Student: The target is a colicin immunity protein from Pinibacter: MLEYFGLIEKRMIINKLKKLLNNALISSREERILIIKEFQHAVWEDDSIEDENINDILTDAAYIFDFYEPNEEWRKEDPSYYGDERLIKEITQALQKLE

The starting binder is: MKEKIKSKRIRILEKKLYYRLDSLVVRAEPALRRWLKAKGFSEEEIEYYTEIFIEEMKEYMERLIEEIVEEAEKEEEQ

This is the structural model for those sequences.
Amino acid sequence: MLEYFGLIEKRMIINKLKKLLNNALISSREERILIIKEFQHAVWEDDSIEDENINDILTDAAYIFDFYEPNEEWRKEDPSYYGDERLIKEITQALQKLE
Amino acid sequence: MKEKIKSKRIRILEKKLYYRLDSLVVRAEPALRRWLKAKGFSEEEIEYYTEIFIEEMKEYMERLIEEIVEEAEKEEEQ
């Protein structure tokens, strides 16, 4: 009984995370930044997803999103950071892996 | 001893710990560099202090993760 409800909860959280990523793709820069932070928070706090491959995809994405820096001058000082073009590519790749 | 075989739950925990802490350490470097530059430190001084900071923080981070994972494994065995 609890195992069945756990499976439903897992599907709901994965669908929520995919919806956040899709919404980030079609949103303005300012909205995208907030959506990505919400995605990251949900990934870091989730305990319901037990599939290692799905967790790897989600955590890899949440990790690399930390290196998005919209401030161009700060990006010039540190090549580890990236701008909007790569953020969109990383979001798209995460969605493709989750298919 | 085969006690190093980690459960799926522990492997997921360890990866999340690694990513969260590594990201904090790596992102702290430019913040420190920017602050030191604003305070008038030379590029040589900035490079010296930021390199030390990153090296020490990553070494501590790895030891801390090992301790947390080991404790989580003990609790799982109970």
């Amino acid at each position: 009984m609890l195992e069945y409800f756990g499976l439903i909860e897992k599907r709901m959280i994965i669908n929520k995370l995919k919806k956040l990523l899709n919404n980030a793709l079609i949103s303005s820069r300012e909205e995208r930044i907030l959506i990505i932070k919400e995605f990251q928070h949900a990934v870091w706090e989730d305990d319901s997803i037990e599939d290692e491959n799905i967790n790897d995809i989600l955590t890899d994405a949440a990790y690399i999103f930390d290196f998005y820096e919209p401030n161009e001058e700060w990006r010039k000082e540190d090549p580890s950071y990236y701008g909007d073009e790569r953020l969109i590519k990383e979001i798209t790749q995460a969605l493709q892996k989750l298919e | 001893m085969k006690e190093k075989i980690k459960s799926k739950r522990i492997r997921i925990l360890e990866k999340k710990l690694y990513y969260r802490l590594d990201s904090l350490v790596v992102r702290a470097e430019p913040a420190l560099r920017r602050w030191l530059k604003a305070k008038g430190f030379s590029e040589e001084e900035i490079e010296y202090y930021t390199e030390i900071f990153i090296e020490e923080m990553k070494e501590y981070m790895e030891r801390l993760i090992e301790e947390i994972v080991e404790e989580a494994e003990k609790e799982e065995e109970q």

Tutor: The complexes we discuss are computer models, so every binding outcome is a prediction rather than a measurement.

Student: What does K8V/P30G do to the binder?

Tutor: It is expected to help, and becomes the current lead. Both sites lie in the first helix. V8 rests against target E52 as K8 did, while G30 gives up proline's packing on target Y81 and only grazes D78. Binder R27 trades its salt bridge to target D66 for a backbone hydrogen bond. Removing a proline may relax the helix, but neither mutation is tested alone.

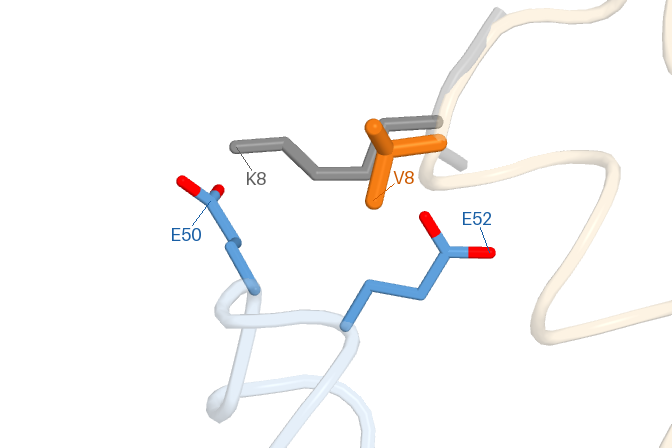
K8V near target E50 and E52, with the old side chain gray, the new one orange and target residues blue. In every panel, a dashed line is a polar contact in that particular model; the description keeps to bonds found in a majority of the models.

Student: What about Y19Q/I54V?

Tutor: No real change is predicted. Binder Y19 lies against target W44, T59, D60 and Y63, hydrogen-bonding to D60. Glutamine loses W44 but still touches Y63 and bonds to T59 and D60, which may compensate. Position 54, in the second helix, has no lasting target contact.

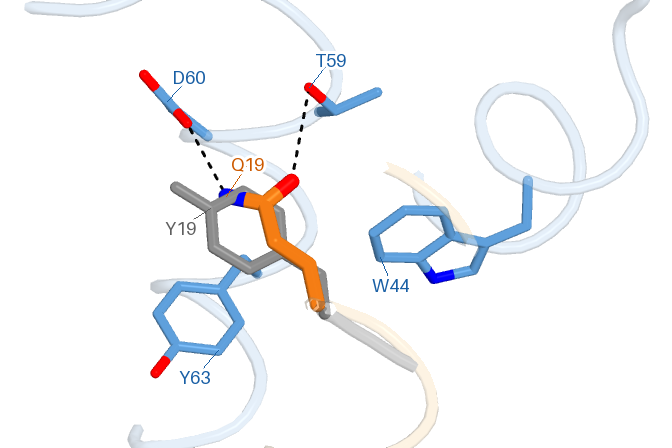
Y19Q with target W44, T59, D60 and Y63.

Student: And Y19W/V26A?

Tutor: That pair is expected to hurt. Tryptophan keeps target T59 and Y63 but loses W44 and the hydrogen bond to D60, so its bulk may suit this partly polar site poorly. A26 still touches target F67, though the smaller side chain could share the blame.

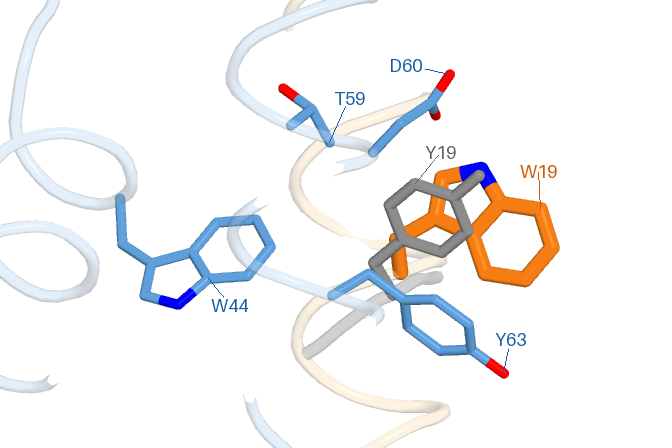
Y19W beside target W44, T59, D60 and Y63.

Student: How does R9M/Y19F fare?

Tutor: It is expected to hurt badly. The model cannot place this mutant reliably, leaving no new contacts to read. Methionine cannot make R9's salt bridge to target E50, and phenylalanine lacks the hydroxyl that bonds to target D60. Either loss could matter.

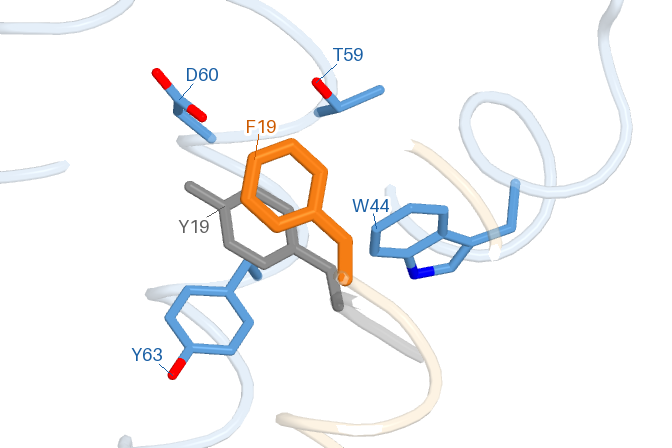
Position 19, site of Y19F, with target W44, T59, D60 and Y63.

Student: What happens with K15R/Y19K?

Tutor: Predicted binding holds steady. R15 keeps lysine's salt bridge to target D56 and exchanges D60 for E52. K19 pairs with D56 and D60, hydrogen-bonds to T59, and lies along W44 and Y63. A long chain with a charged tip apparently can stand in for tyrosine here.

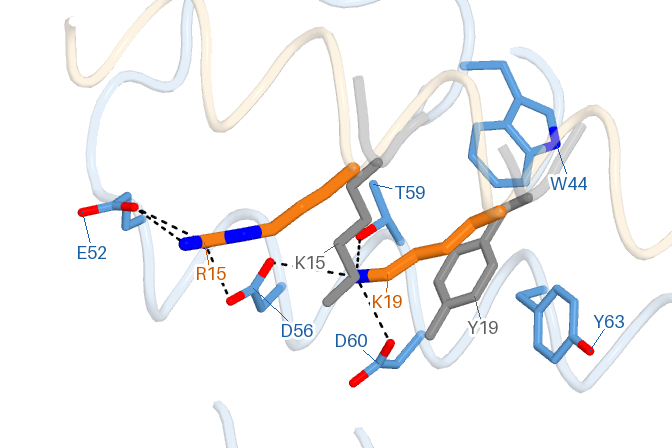
K15R/Y19K among target W44, E52, D56, T59, D60 and Y63.

Student: What comes of R20W/D22L?

Tutor: We should expect it to hurt. W20 contacts target W44 just as arginine did, and L22 still touches target Y63 but cannot keep aspartate's hydrogen bond to it. Binder Y19 also loses its bond to target D60. The added hydrophobic surface seems a poor trade for those polar contacts.

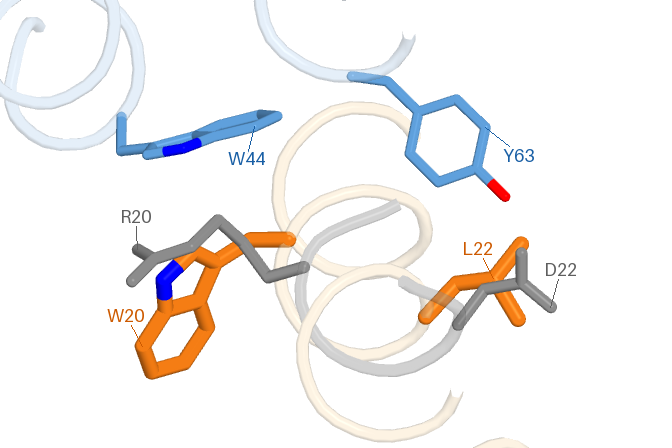
R20W/D22L with target W44 and Y63.

Student: And R9H/R20Y?

Tutor: This mutant is expected to hurt severely. The shorter, mostly neutral histidine loses the salt bridge to target E50. Y20 stays on target W44, but neighboring binder Y19 loses its W44 contact and its bond to D60. The ring may disturb that neighbor, and shedding positive charge probably suits this acidic surface poorly.

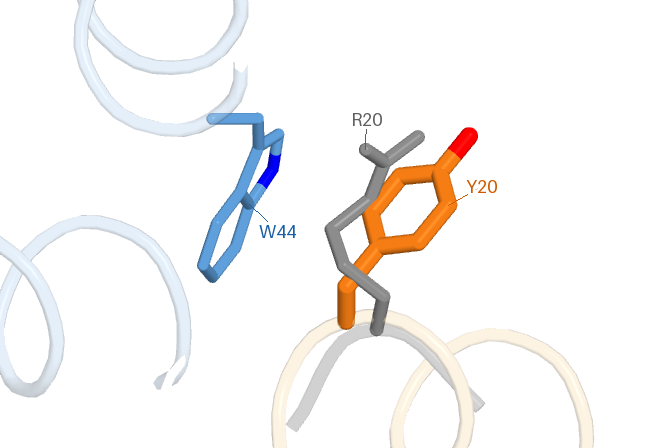
R20Y next to target W44.

Student: What does S23A/E29R do?

Tutor: It is expected to help, and takes over as the current lead. A23 remains against target D66 and F67, though serine's Y63 contact and hydrogen bond to D66 are gone. E29 had no stable partner, whereas R29 hydrogen-bonds to target S80. Binder R27 also gains bonds to target E69 and the Y68 backbone. Alanine's liking for helices and the added positive charge are both plausible reasons.

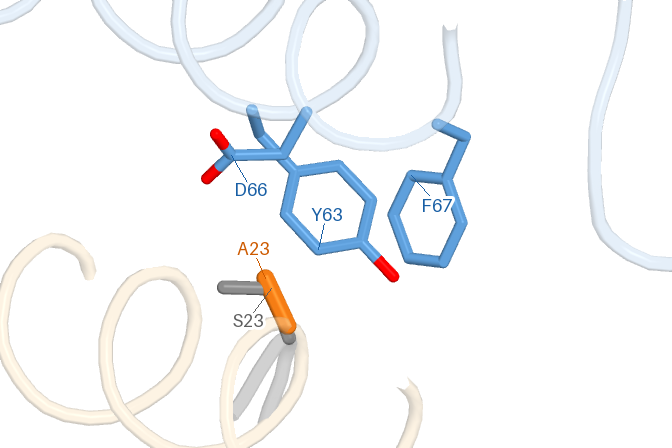
S23A with target Y63, D66 and F67.

Student: How about V25T/E62Q?

Tutor: It should make little difference. Neither position, one in each binder helix, engages the target before or after.

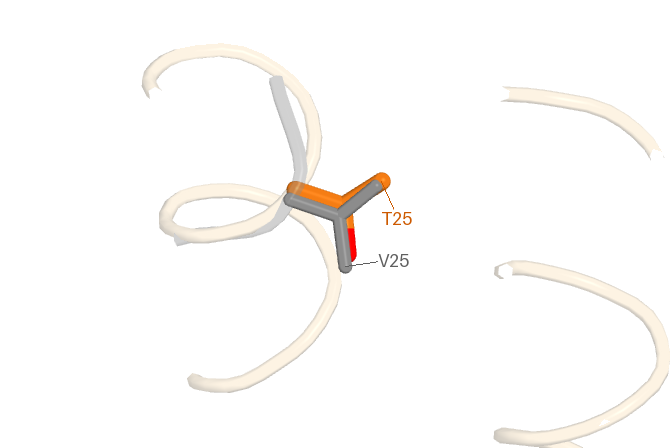
V25T, with no target residue near enough to draw.

Student: And I12A/V26I?

Tutor: The models expect it to hurt. Alanine no longer reaches target N55, where I12 was nestled, while I26 keeps valine's contact with target F67. The lost packing is the visible cost, although crowding at 26 remains possible.

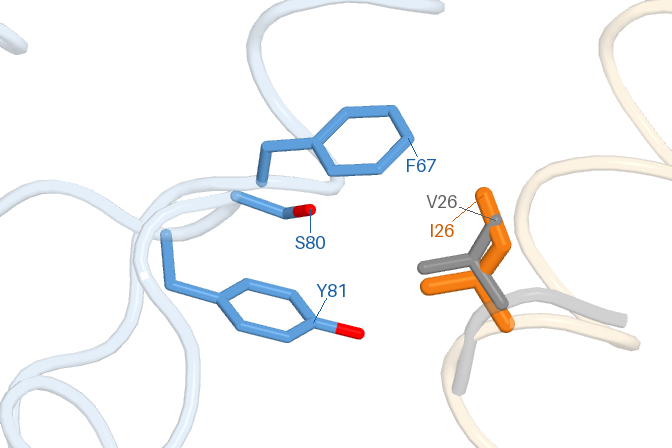
V26I near target F67, S80 and Y81.

Student: What about L24F/K74E?

Tutor: The prediction barely moves. Both binder positions stay off the interface, which may be why a ring and a charge reversal are tolerated.

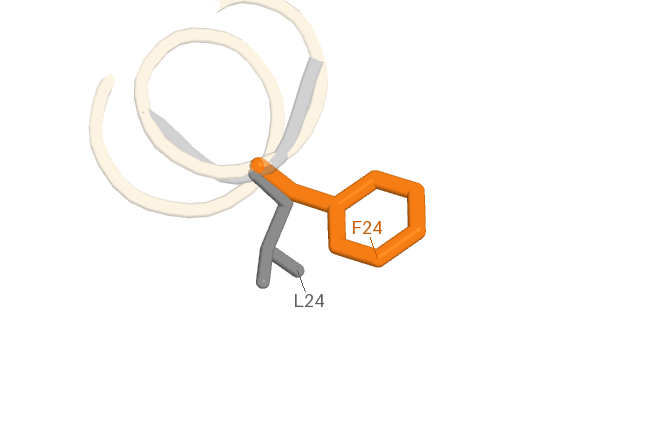
L24F, with no target residue close enough to show.

Student: What follows from I10V/Y19Q?

Tutor: Binding is predicted to stay level. Position 10 has no persistent target contact. Q19 loses tyrosine's packing on target W44 and T59, but retains Y63 and the hydrogen bond to D60.

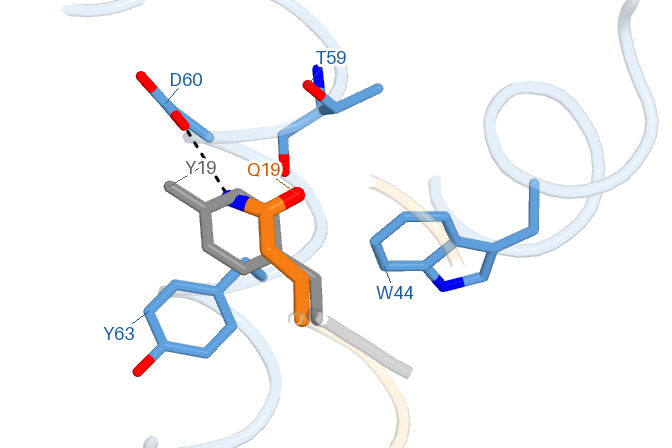
Y19Q alongside target W44, T59, D60 and Y63.

Student: And Y19Q/F41Y?

Tutor: Neither gain nor loss is expected. Q19 touches target T59 and Y63 and bonds to D60, while position 41, in the binder's loop, stays clear of the target. Binder R34 replaces K37 as the salt-bridge partner of target E77.

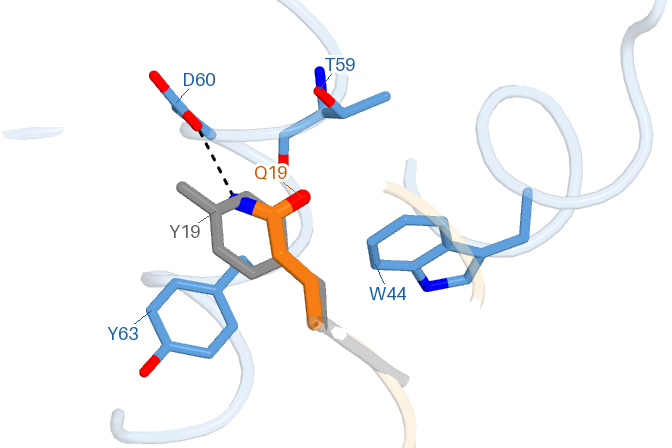
Y19Q facing target W44, T59, D60 and Y63.

Student: What does K15N/R27L do?

Tutor: Expect it to hurt a great deal. N15 offers a hydrogen bond to target D56 in place of salt bridges to D56 and D60. L27 lies against target D66 and Y81, but loses arginine's salt bridge to E69 and its bonds to the D66 and Y68 backbone. Both mutations remove positive charge facing acids, a likely cause that we cannot divide between them.

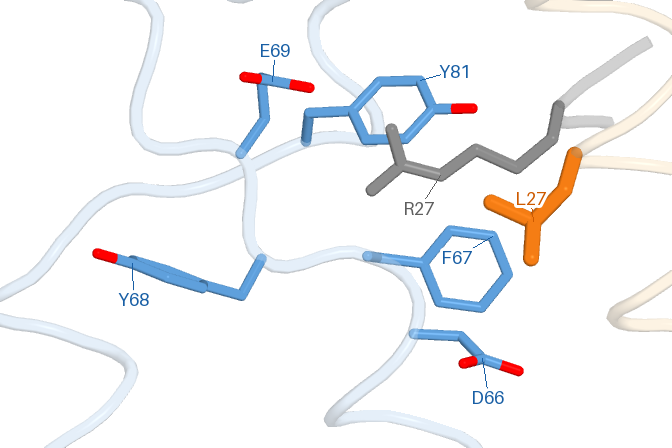
R27L with target D66, F67, Y68, E69 and Y81.

Student: How about Y19Q/E77K?

Tutor: The expected effect is negligible. Glutamine again keeps target T59, Y63 and the bond to D60. The binder's position 77 has no regular target contact, so extra positive charge seems to offer little there.

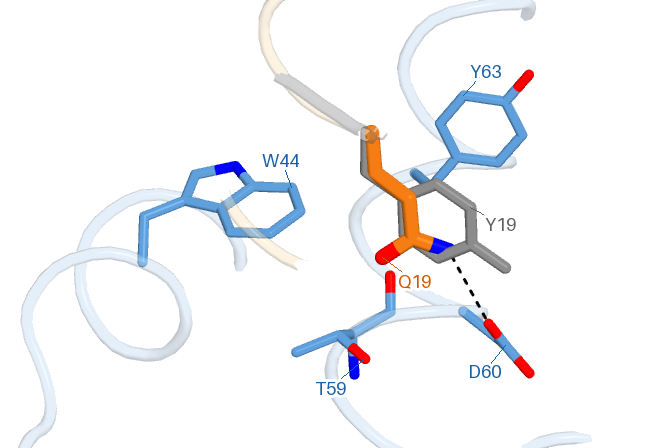
Y19Q shown with target W44, T59, D60 and Y63.

Student: And R20F/K37N?

Tutor: This one is expected to hurt. F20 sits on target W44, but binder K16 and Y19 both lose contact with that tryptophan. N37 merely brushes target E77, where lysine made a salt bridge. Every mutant with a ring at 20 fares worse, though each carries another mutation too.

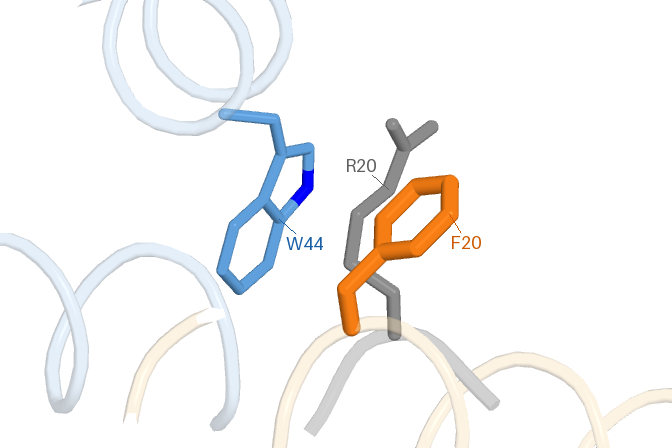
R20F beside target W44.

Student: Which design comes out best overall?

Tutor: The current lead, K8V/S23A/E29R/P30G, is predicted to bind far better than the start, with a confidently modeled interface: MKEKIKSVRIRILEKKLYYRLDALVVRARGALRRWLKAKGFSEEEIEYYTEIFIEEMKEYMERLIEEIVEEAEKEEEQ

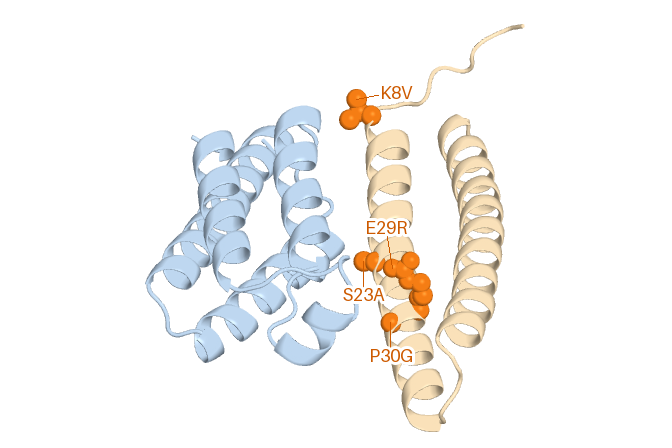
The final complex, with the target pale blue, the binder pale orange and side chains changed from the start as orange spheres.

Student: So what does this target want from a binder?

Tutor: The predictions favor a helix with positive side chains facing the target's acids: R11 at E52, lysine or arginine at 15 near D56, R27 at E69 and K37 at E77. Binder K16 and R27 also bond to target backbone, and R29 to S80. Position 19 seems to need a polar tip that reaches target D60, as tyrosine, glutamine and lysine do.

For packing, they favor I12 on target N55, K16 and R20 on W44, R34 on W74, and the compact A23 and V26 on F67, with D22 hydrogen-bonding to Y63. Keep V8 and G30 together.

Since the mutations come in pairs, the cautions are inferences: avoid aromatic rings at 20, phenylalanine or tryptophan at 19, shrinking I12, making D22 hydrophobic, and removing positive charge at 9, 15, 27 or 37.